Client: My target is a bacterial DNA polymerase III delta subunit-like C-terminal domain-containing protein: MKLLLLHGPAIETSRRKLQELKKQFNLDSVVVFDSEASAGQVVADFLTVPMFSEKRLIIWENPSEVFTLPTTNDQLPATMVLWFDREVDVKKWPGYEPLFFPEAKEVSVFPFLDFLAAKDQKAFLEMEKFKKAGFDIHYLLTMAFYLLRSLAVTPKNAPDFVRKKLARQRTRFSMEDVKNLYKDLLEIDFKIKSGLLEQSQAEFLLVNKFLK

My starting design is a 64-residue minibinder: MKKLDLEGKTPEEKLEIFKEYIEELIDDLEEGKIDDDEFRESDLYYIKHFLGDEIAEYFESIFD

Predicted complex (target, then binder):
Amino acid sequence: MKLLLLHGPAIETSRRKLQELKKQFNLDSVVVFDSEASAGQVVADFLTVPMFSEKRLIIWENPSEVFTLPTTNDQLPATMVLWFDREVDVKKWPGYEPLFFPEAKEVSVFPFLDFLAAKDQKAFLEMEKFKKAGFDIHYLLTMAFYLLRSLAVTPKNAPDFVRKKLARQRTRFSMEDVKNLYKDLLEIDFKIKSGLLEQSQAEFLLVNKFLK
Amino acid sequence: MKKLDLEGKTPEEKLEIFKEYIEELIDDLEEGKIDDDEFRESDLYYIKHFLGDEIAEYFESIFD
């Protein structure tokens, strides 16, 4: 369970992050508050102890008030995400891990996929660039599935340089390897959603499955 | 397009259903029982049901 603050001008990217977070939880365990909610309503929901040991996600979009959560040393009763449609002063929400979403689109995923397909440890370095840009494991998983799909069948409208690149990449992967990687990625996604893996563990495991 | 029966399934049951689906799909592709377009369409179905609609729409926008 953690406290996150998503902010910055790249609304589409921060909204995608919210959707990725929601998918880590059962639909019935996700609560969304908008700008009309009071801090009292949100804090009361946050402190509600579930009858069963279930993961809960609380999202507060454009919070109307600055507020402080009661902190615990070891346990949070839920994951709390503050989402803003703009850049905000993160010092107003101490204890939240801030994720800033800048307007610029400087980071390409394709070098990461190229290193994965080459079974090159430099994939870890490219992954760190994505983490710094605010992308998480679900985006990396999505693009890893895209790579596997491309290894199995060339994308329909692929340009010639992509076709040639895939032909070279396929020399490192049998179709049995592709099947096993699909199953491995499904397990990683399942374990994240079930709370059996933390994101950093999943990131490491994802890259290592390709490097083998 | 083969539809999977996911209603009422536990997350663990869904995982095994998807593993079997993907394995069978790749086997069929290798054996020539399905062509590239059938694989692309079927793999997208699995992506929609496992990863969600938003991610499936993203895949469609990159390469059809």
């Amino acid at each position: 369970m953690k406290l996150l603050l998503l902010h910055g001008p790249a609304i589409e990217t921060s909204r995608r992050k919210l959707q990725e977070l929601k998918k880590q939880f059962n639909l019935d365990s996700v609560v969304v508050f908008d700008s009309e909610a009071s801090a009292g309503q949100v804090v009361a929901d946050f402190l509600t102890v579930p009858m069963f040991s279930e993961k809960r996600l609380i999202i507060w979009e454009n919070p109307s008030e600055v507020f402080t959560l009661p902190t615990t040393n070891d346990q949070l009763p839920a994951t709390m995400v503050l989402w803003f449609d703009r850049e905000v002063d993160v010092k107003k929400w101490p204890g939240y891990e801030p994720l800033f979403f800048p307007e610029a689109k400087e980071v390409s995923v394709f070098p990461f996929l190229d290193f994965l397909a080459a079974k090159d440890q430099k994939a870890f370095l490219e992954m760190e660039k994505f983490k710094k840009a605010g992308f998480d494991i679900h985006y990396l998983l999505t693009m890893a599935f895209y790579l596997l799909r491309s290894l199995a069948v060339t994308p329909k409208n692929a340009p010639d340089f992509v076709r040639k690149k895939l032909a070279r990449q396929r020399t490192r992967f049998s179709m049995e390897d592709v099947k096993n990687l699909y199953k491995d990625l499904l397990e990683i996604d399942f374990k994240i959603k079930s709370g059996l893996l933390e994101q950093s563990q999943a990131e490491f495991l994802l890259v290592n499955k390709f490097l083998k | 397009m083969k539809k999977l029966d996911l209603e009422g399934k536990t997350p663990e049951e869904k995982l095994e259903i998807f593993k079997e689906y993907i394995e069978e799909l790749i086997d069929d592709l290798e054996e020539g029982k399905i062509d590239d377009d059938e694989f692309r369409e079927s793999d997208l179905y699995y992506i929609k049901h496992f990863l969600g609609d938003e991610i499936a729409e993203y895949f469609e926008s990159i390469f059809d």

How does it sit?

Consultant: Binder helix 1 runs along the target helix spanning M175 to F190, mixing hydrophobic contacts with salt bridges. Helix 2 reaches from target V153 and R149 across to K193, while helix 3 lies against target T142, F145 and Y146. All structures and outcomes here are computed, and would need confirming by experiment.

Client: I'm considering ordering F59M. Does it bind better or worse than the start?

Consultant: Neither; predicted binding is about the same. In helix 3, F59 touches target T142, F145 and Y146, whereas methionine keeps only Y146. The ring seems dispensable, but the change is not adopted.

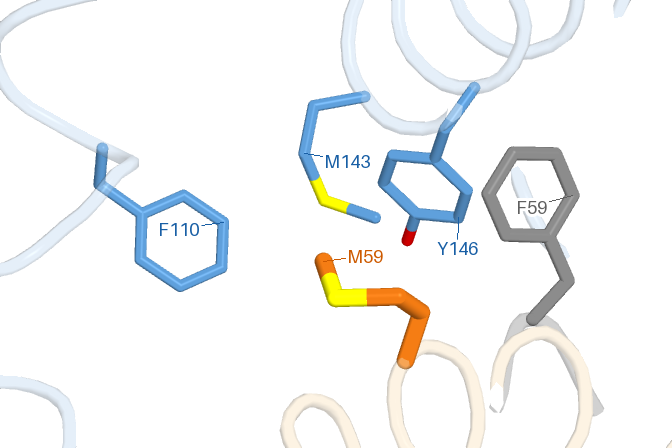
F59M near target F110, M143 and Y146, with the old binder overlaid on the new pose; old side chains are gray, new ones orange and target residues blue. These views use one predicted model apiece and draw its polar contacts as dashes; a bond that most other predictions lack is treated as absent in the text.

Client: True or false: E54R strengthens binding.

Consultant: False; modelled binding is essentially unchanged. E54, in helix 3, rests against target Q19, while arginine finds no lasting partner. Charge appears to matter little here, and E54 stays.

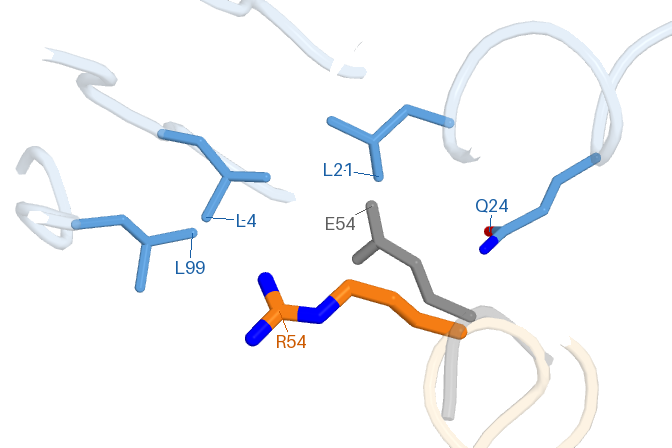
E54R with target L4, L21, Q24 and L99, the old binder overlaid on the new pose.

Client: How would you rate L51G?

Consultant: Neutral, by the prediction. L51, in helix 2, touches target F145 and makes a backbone hydrogen bond to target K23. Glycine loses both, but binder F50 picks up the F145 contact, perhaps compensating. L51 stays.

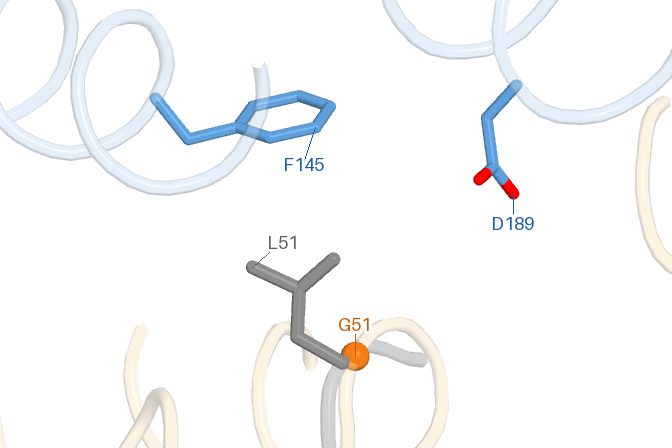
L51G with target F145 and D189.

Client: Give me a call on F18Y+F50A: keep, cut or indifferent?

Consultant: Indifferent; computed binding is flat, so neither is carried forward. Either ring at position 18 in helix 1 meets target L186. In helix 2, F50 lies against target L186 and D189, its backbone bonding to K193, whereas alanine only grazes the last two. The contacts don't explain why that costs so little.

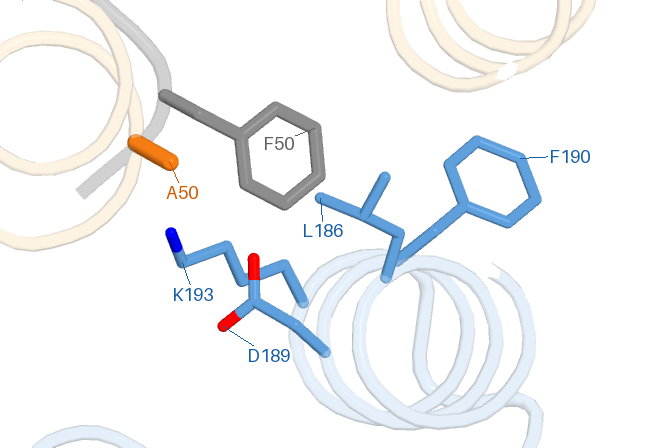
F50A with target L186, D189, F190 and K193.

Client: Would R40D+D43T bind better or worse?

Consultant: Far worse, the prediction says. In helix 2, R40 lies along target R149, V153 and K156 and hydrogen-bonds to the T154 backbone. Binder D43 forms a salt bridge with target R149 and a hydrogen bond with Y182. Afterwards, D40 takes over the salt bridge, but T43 hardly reaches either partner. Losing the wider network probably hurts, though the blame can't be divided.

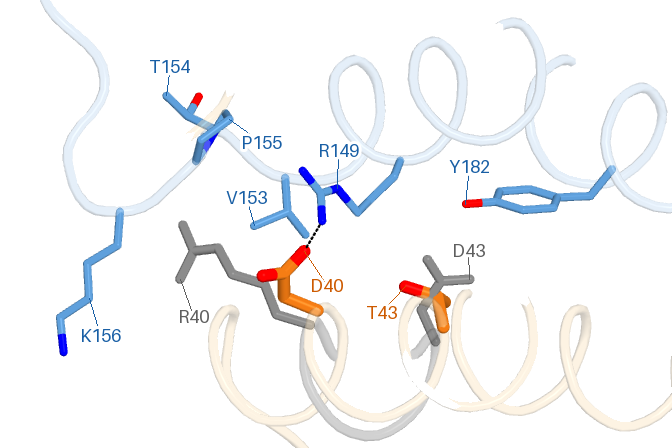
R40D+D43T with target R149, V153, T154, K156 and Y182.

Client: True or false: K19M improves binding.

Consultant: False; expected binding is much weaker. K19, in helix 1, sits against target K183 and forms a salt bridge with E187. Methionine has similar length but no charge, which suggests that the pairing matters. The variant can't be placed reliably, so its contacts are unknown.

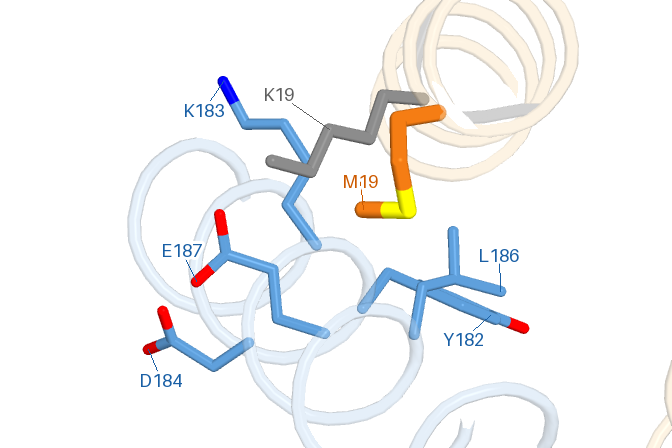
K19M overlaid on the earlier pose, with target K183, L186 and E187.

Client: Rate D43W for me.

Consultant: Harmful, most likely; predicted binding drops. Tryptophan in helix 2 still touches target R149, still hydrogen-bonds to Y182, and adds F145 and Y146, but the salt bridge goes. Extra surface apparently can't replace a negative charge facing that arginine.

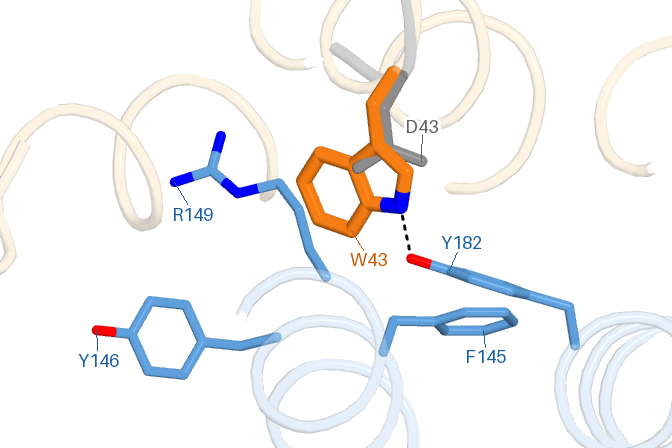
D43W with target F145, Y146, R149 and Y182.

Client: E12L: keep, cut or indifferent?

Consultant: Cut; modelled binding falls sharply. E12, early in helix 1, rests on target F190, and the leucine variant has no dependable docking position. Leucine might seem a natural partner for an aromatic ring, so that contact doesn't explain the loss.

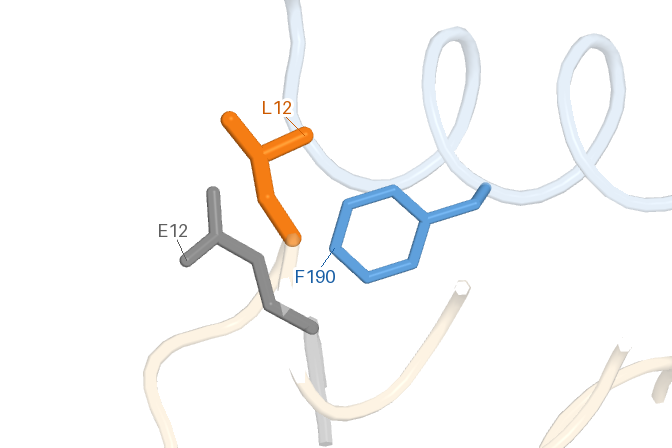
E12L with target F190.

Client: If I order P11L+I26W, should I expect better or worse?

Consultant: Neither; predicted binding is similar, and the start remains the best design so far. Both changes are in helix 1. Leucine touches target F190 as proline does. Tryptophan keeps target M175, K179 and Y182 and trades V178 for A152, so the bulk seems tolerated without benefit.

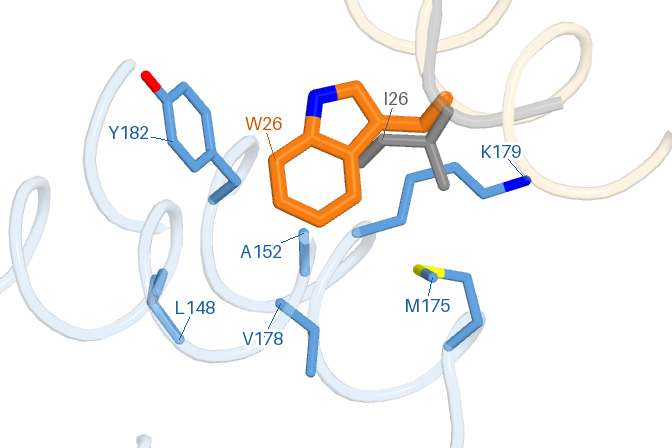
I26W with target A152, M175, V178, K179 and Y182.

Client: True or false: I22F strengthens binding.

Consultant: True, computed binding improves, making this the best design so far. I22, in helix 1, touches only target Y182, while phenylalanine also reaches L186, plausibly covering this hydrophobic patch more fully. Nearby, binder Y46 loses its contacts with target F145 and L186.

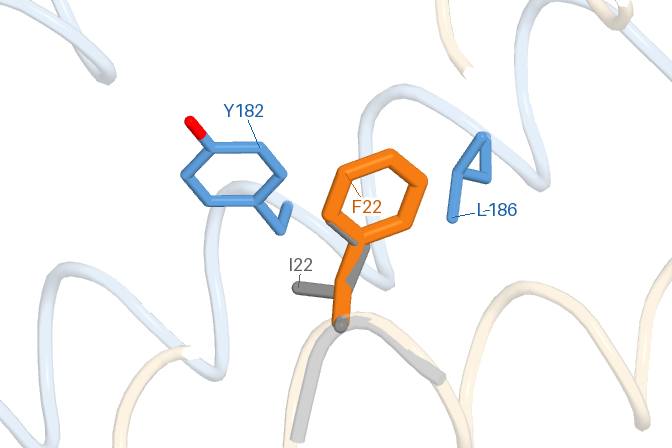
I22F with target Y182 and L186.

Client: With I22F in place, how do you rate F50N?

Consultant: Harmful, by the prediction, so F50 stays. Asparagine keeps the backbone hydrogen bond to target K193 but gives up L186 and D189. Since alanine is tolerated here alongside F18Y, the trouble may be a polar amide beside hydrophobic surface, more than the missing ring.

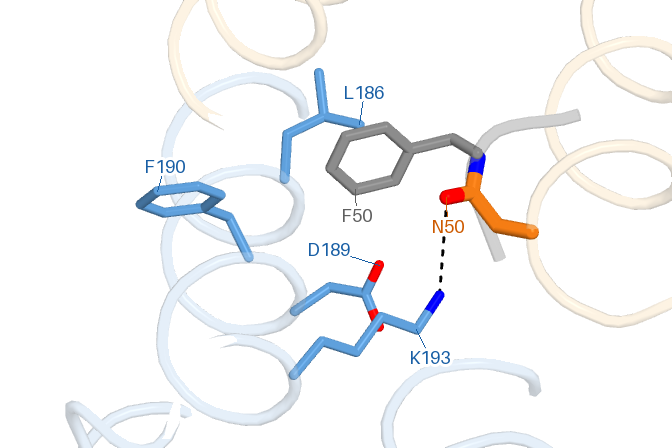
F50N with target L186, D189, F190 and K193.

Client: What's your call on I55A+F59M?

Consultant: Keep; predicted binding improves, and both join I22F. In helix 3, alanine retains isoleucine's contact with target T142 but drops H138. Methionine keeps target T142 and Y146 and exchanges R149 for F145, while binder R40 and L44 gain contacts with that arginine. Less bulky side chains may let the helices settle better. F59M alone is neutral in the starting design and I55A is untested alone, so the credit goes to the pair.

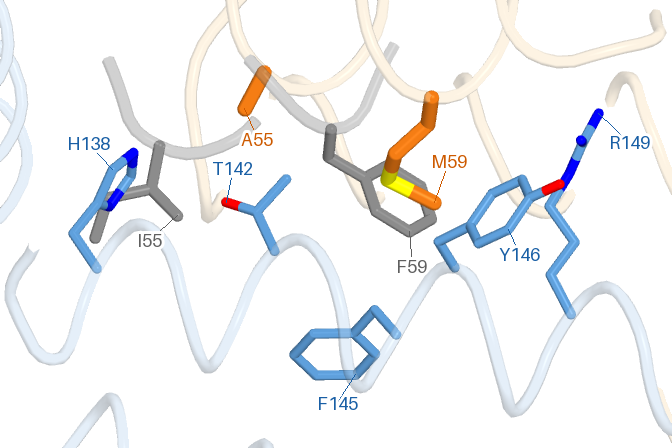
I55A+F59M with target H138, T142, F145, Y146 and R149.

Client: Is D27F+D36R better or worse than the best design so far?

Consultant: Much worse, as modelled, with no trustworthy bound arrangement. D27, in helix 1, forms a salt bridge with target K179, and D36, in helix 2, touches target V153. Removing two acids and adding arginine near a positively charged surface may be the cause, but neither change is isolated.

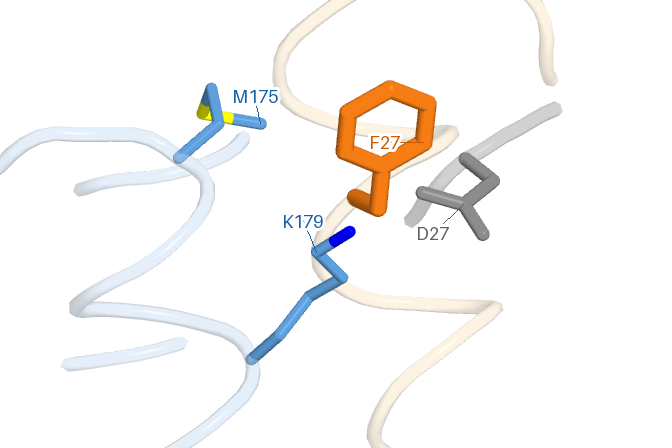
D27F overlaid on the earlier pose, with target M175 and K179.

Client: True or false: Y46L+F50A strengthens binding.

Consultant: True, expected binding improves, and both helix 2 changes are kept. Y46 has no stable target contact by this stage, whereas leucine meets target Y182. Alanine gives up target L186 but preserves the backbone bond to K193. Binder F22 also shifts from target L186 toward V178 and K179, suggesting a shared repacking that can't be credited to either change alone.

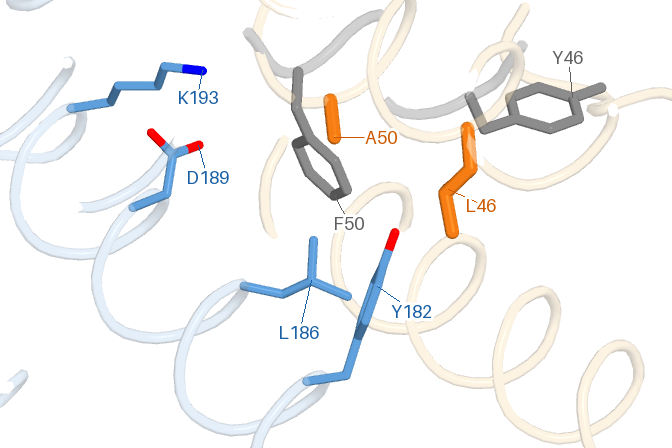
Y46L+F50A with target Y182, L186, D189 and K193.

Client: And E23L+F39L, how does that rate?

Consultant: Very harmful, according to the prediction, so both are dropped. E23, in helix 1, touches target K179 and forms a salt bridge with K183. F39, in helix 2, covers target A152 and V153. The variant settles into no convincing pose; the lost charge, the lost ring or both could be responsible.

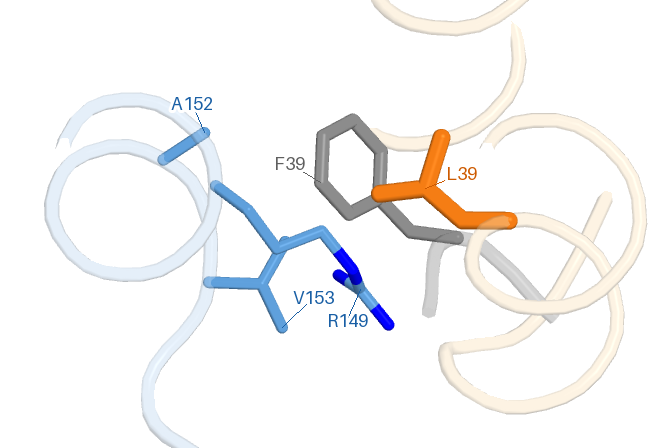
F39L with target R149, A152 and V153.

Client: Which design comes out best overall?

Consultant: The one carrying I22F+Y46L+F50A+I55A+F59M, which has a confidently modelled interface and is predicted to bind far better than the start: MKKLDLEGKTPEEKLEIFKEYFEELIDDLEEGKIDDDEFRESDLYLIKHALGDEAAEYMESIFD

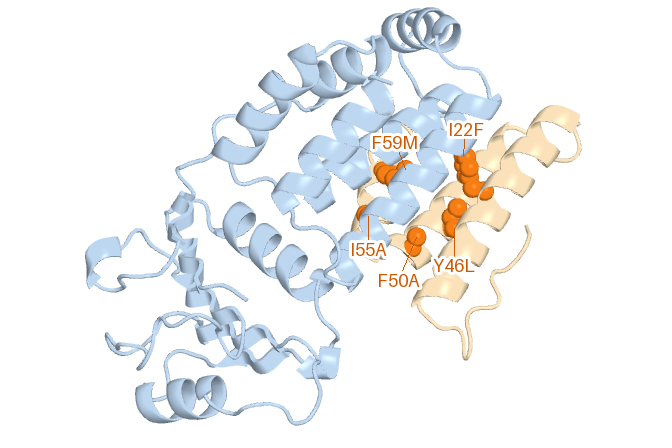
The final complex, with the target pale blue, the binder pale orange and side chains that differ from the start as orange spheres.

Client: So what does this target want from a binder?

Consultant: The predictions favor hydrophobic packing framed by matched charges. They favor keeping binder K19 opposite target E187 and binder D43 opposite target R149, along with binder E12, whose role is unexplained. Paired changes also support, less directly, the binder's acids E23 and D27 facing target K183 and K179, and its F39 and R40 near target V153.

For packing, they favor an aromatic ring at binder position 22 against target Y182, leucine at 46 together with alanine at 50, and alanine at 55 together with methionine at 59 against the target helix bearing T142 and Y146. They argue against asparagine at 50 and against trading salt bridges for hydrophobic bulk, even where that adds contacts.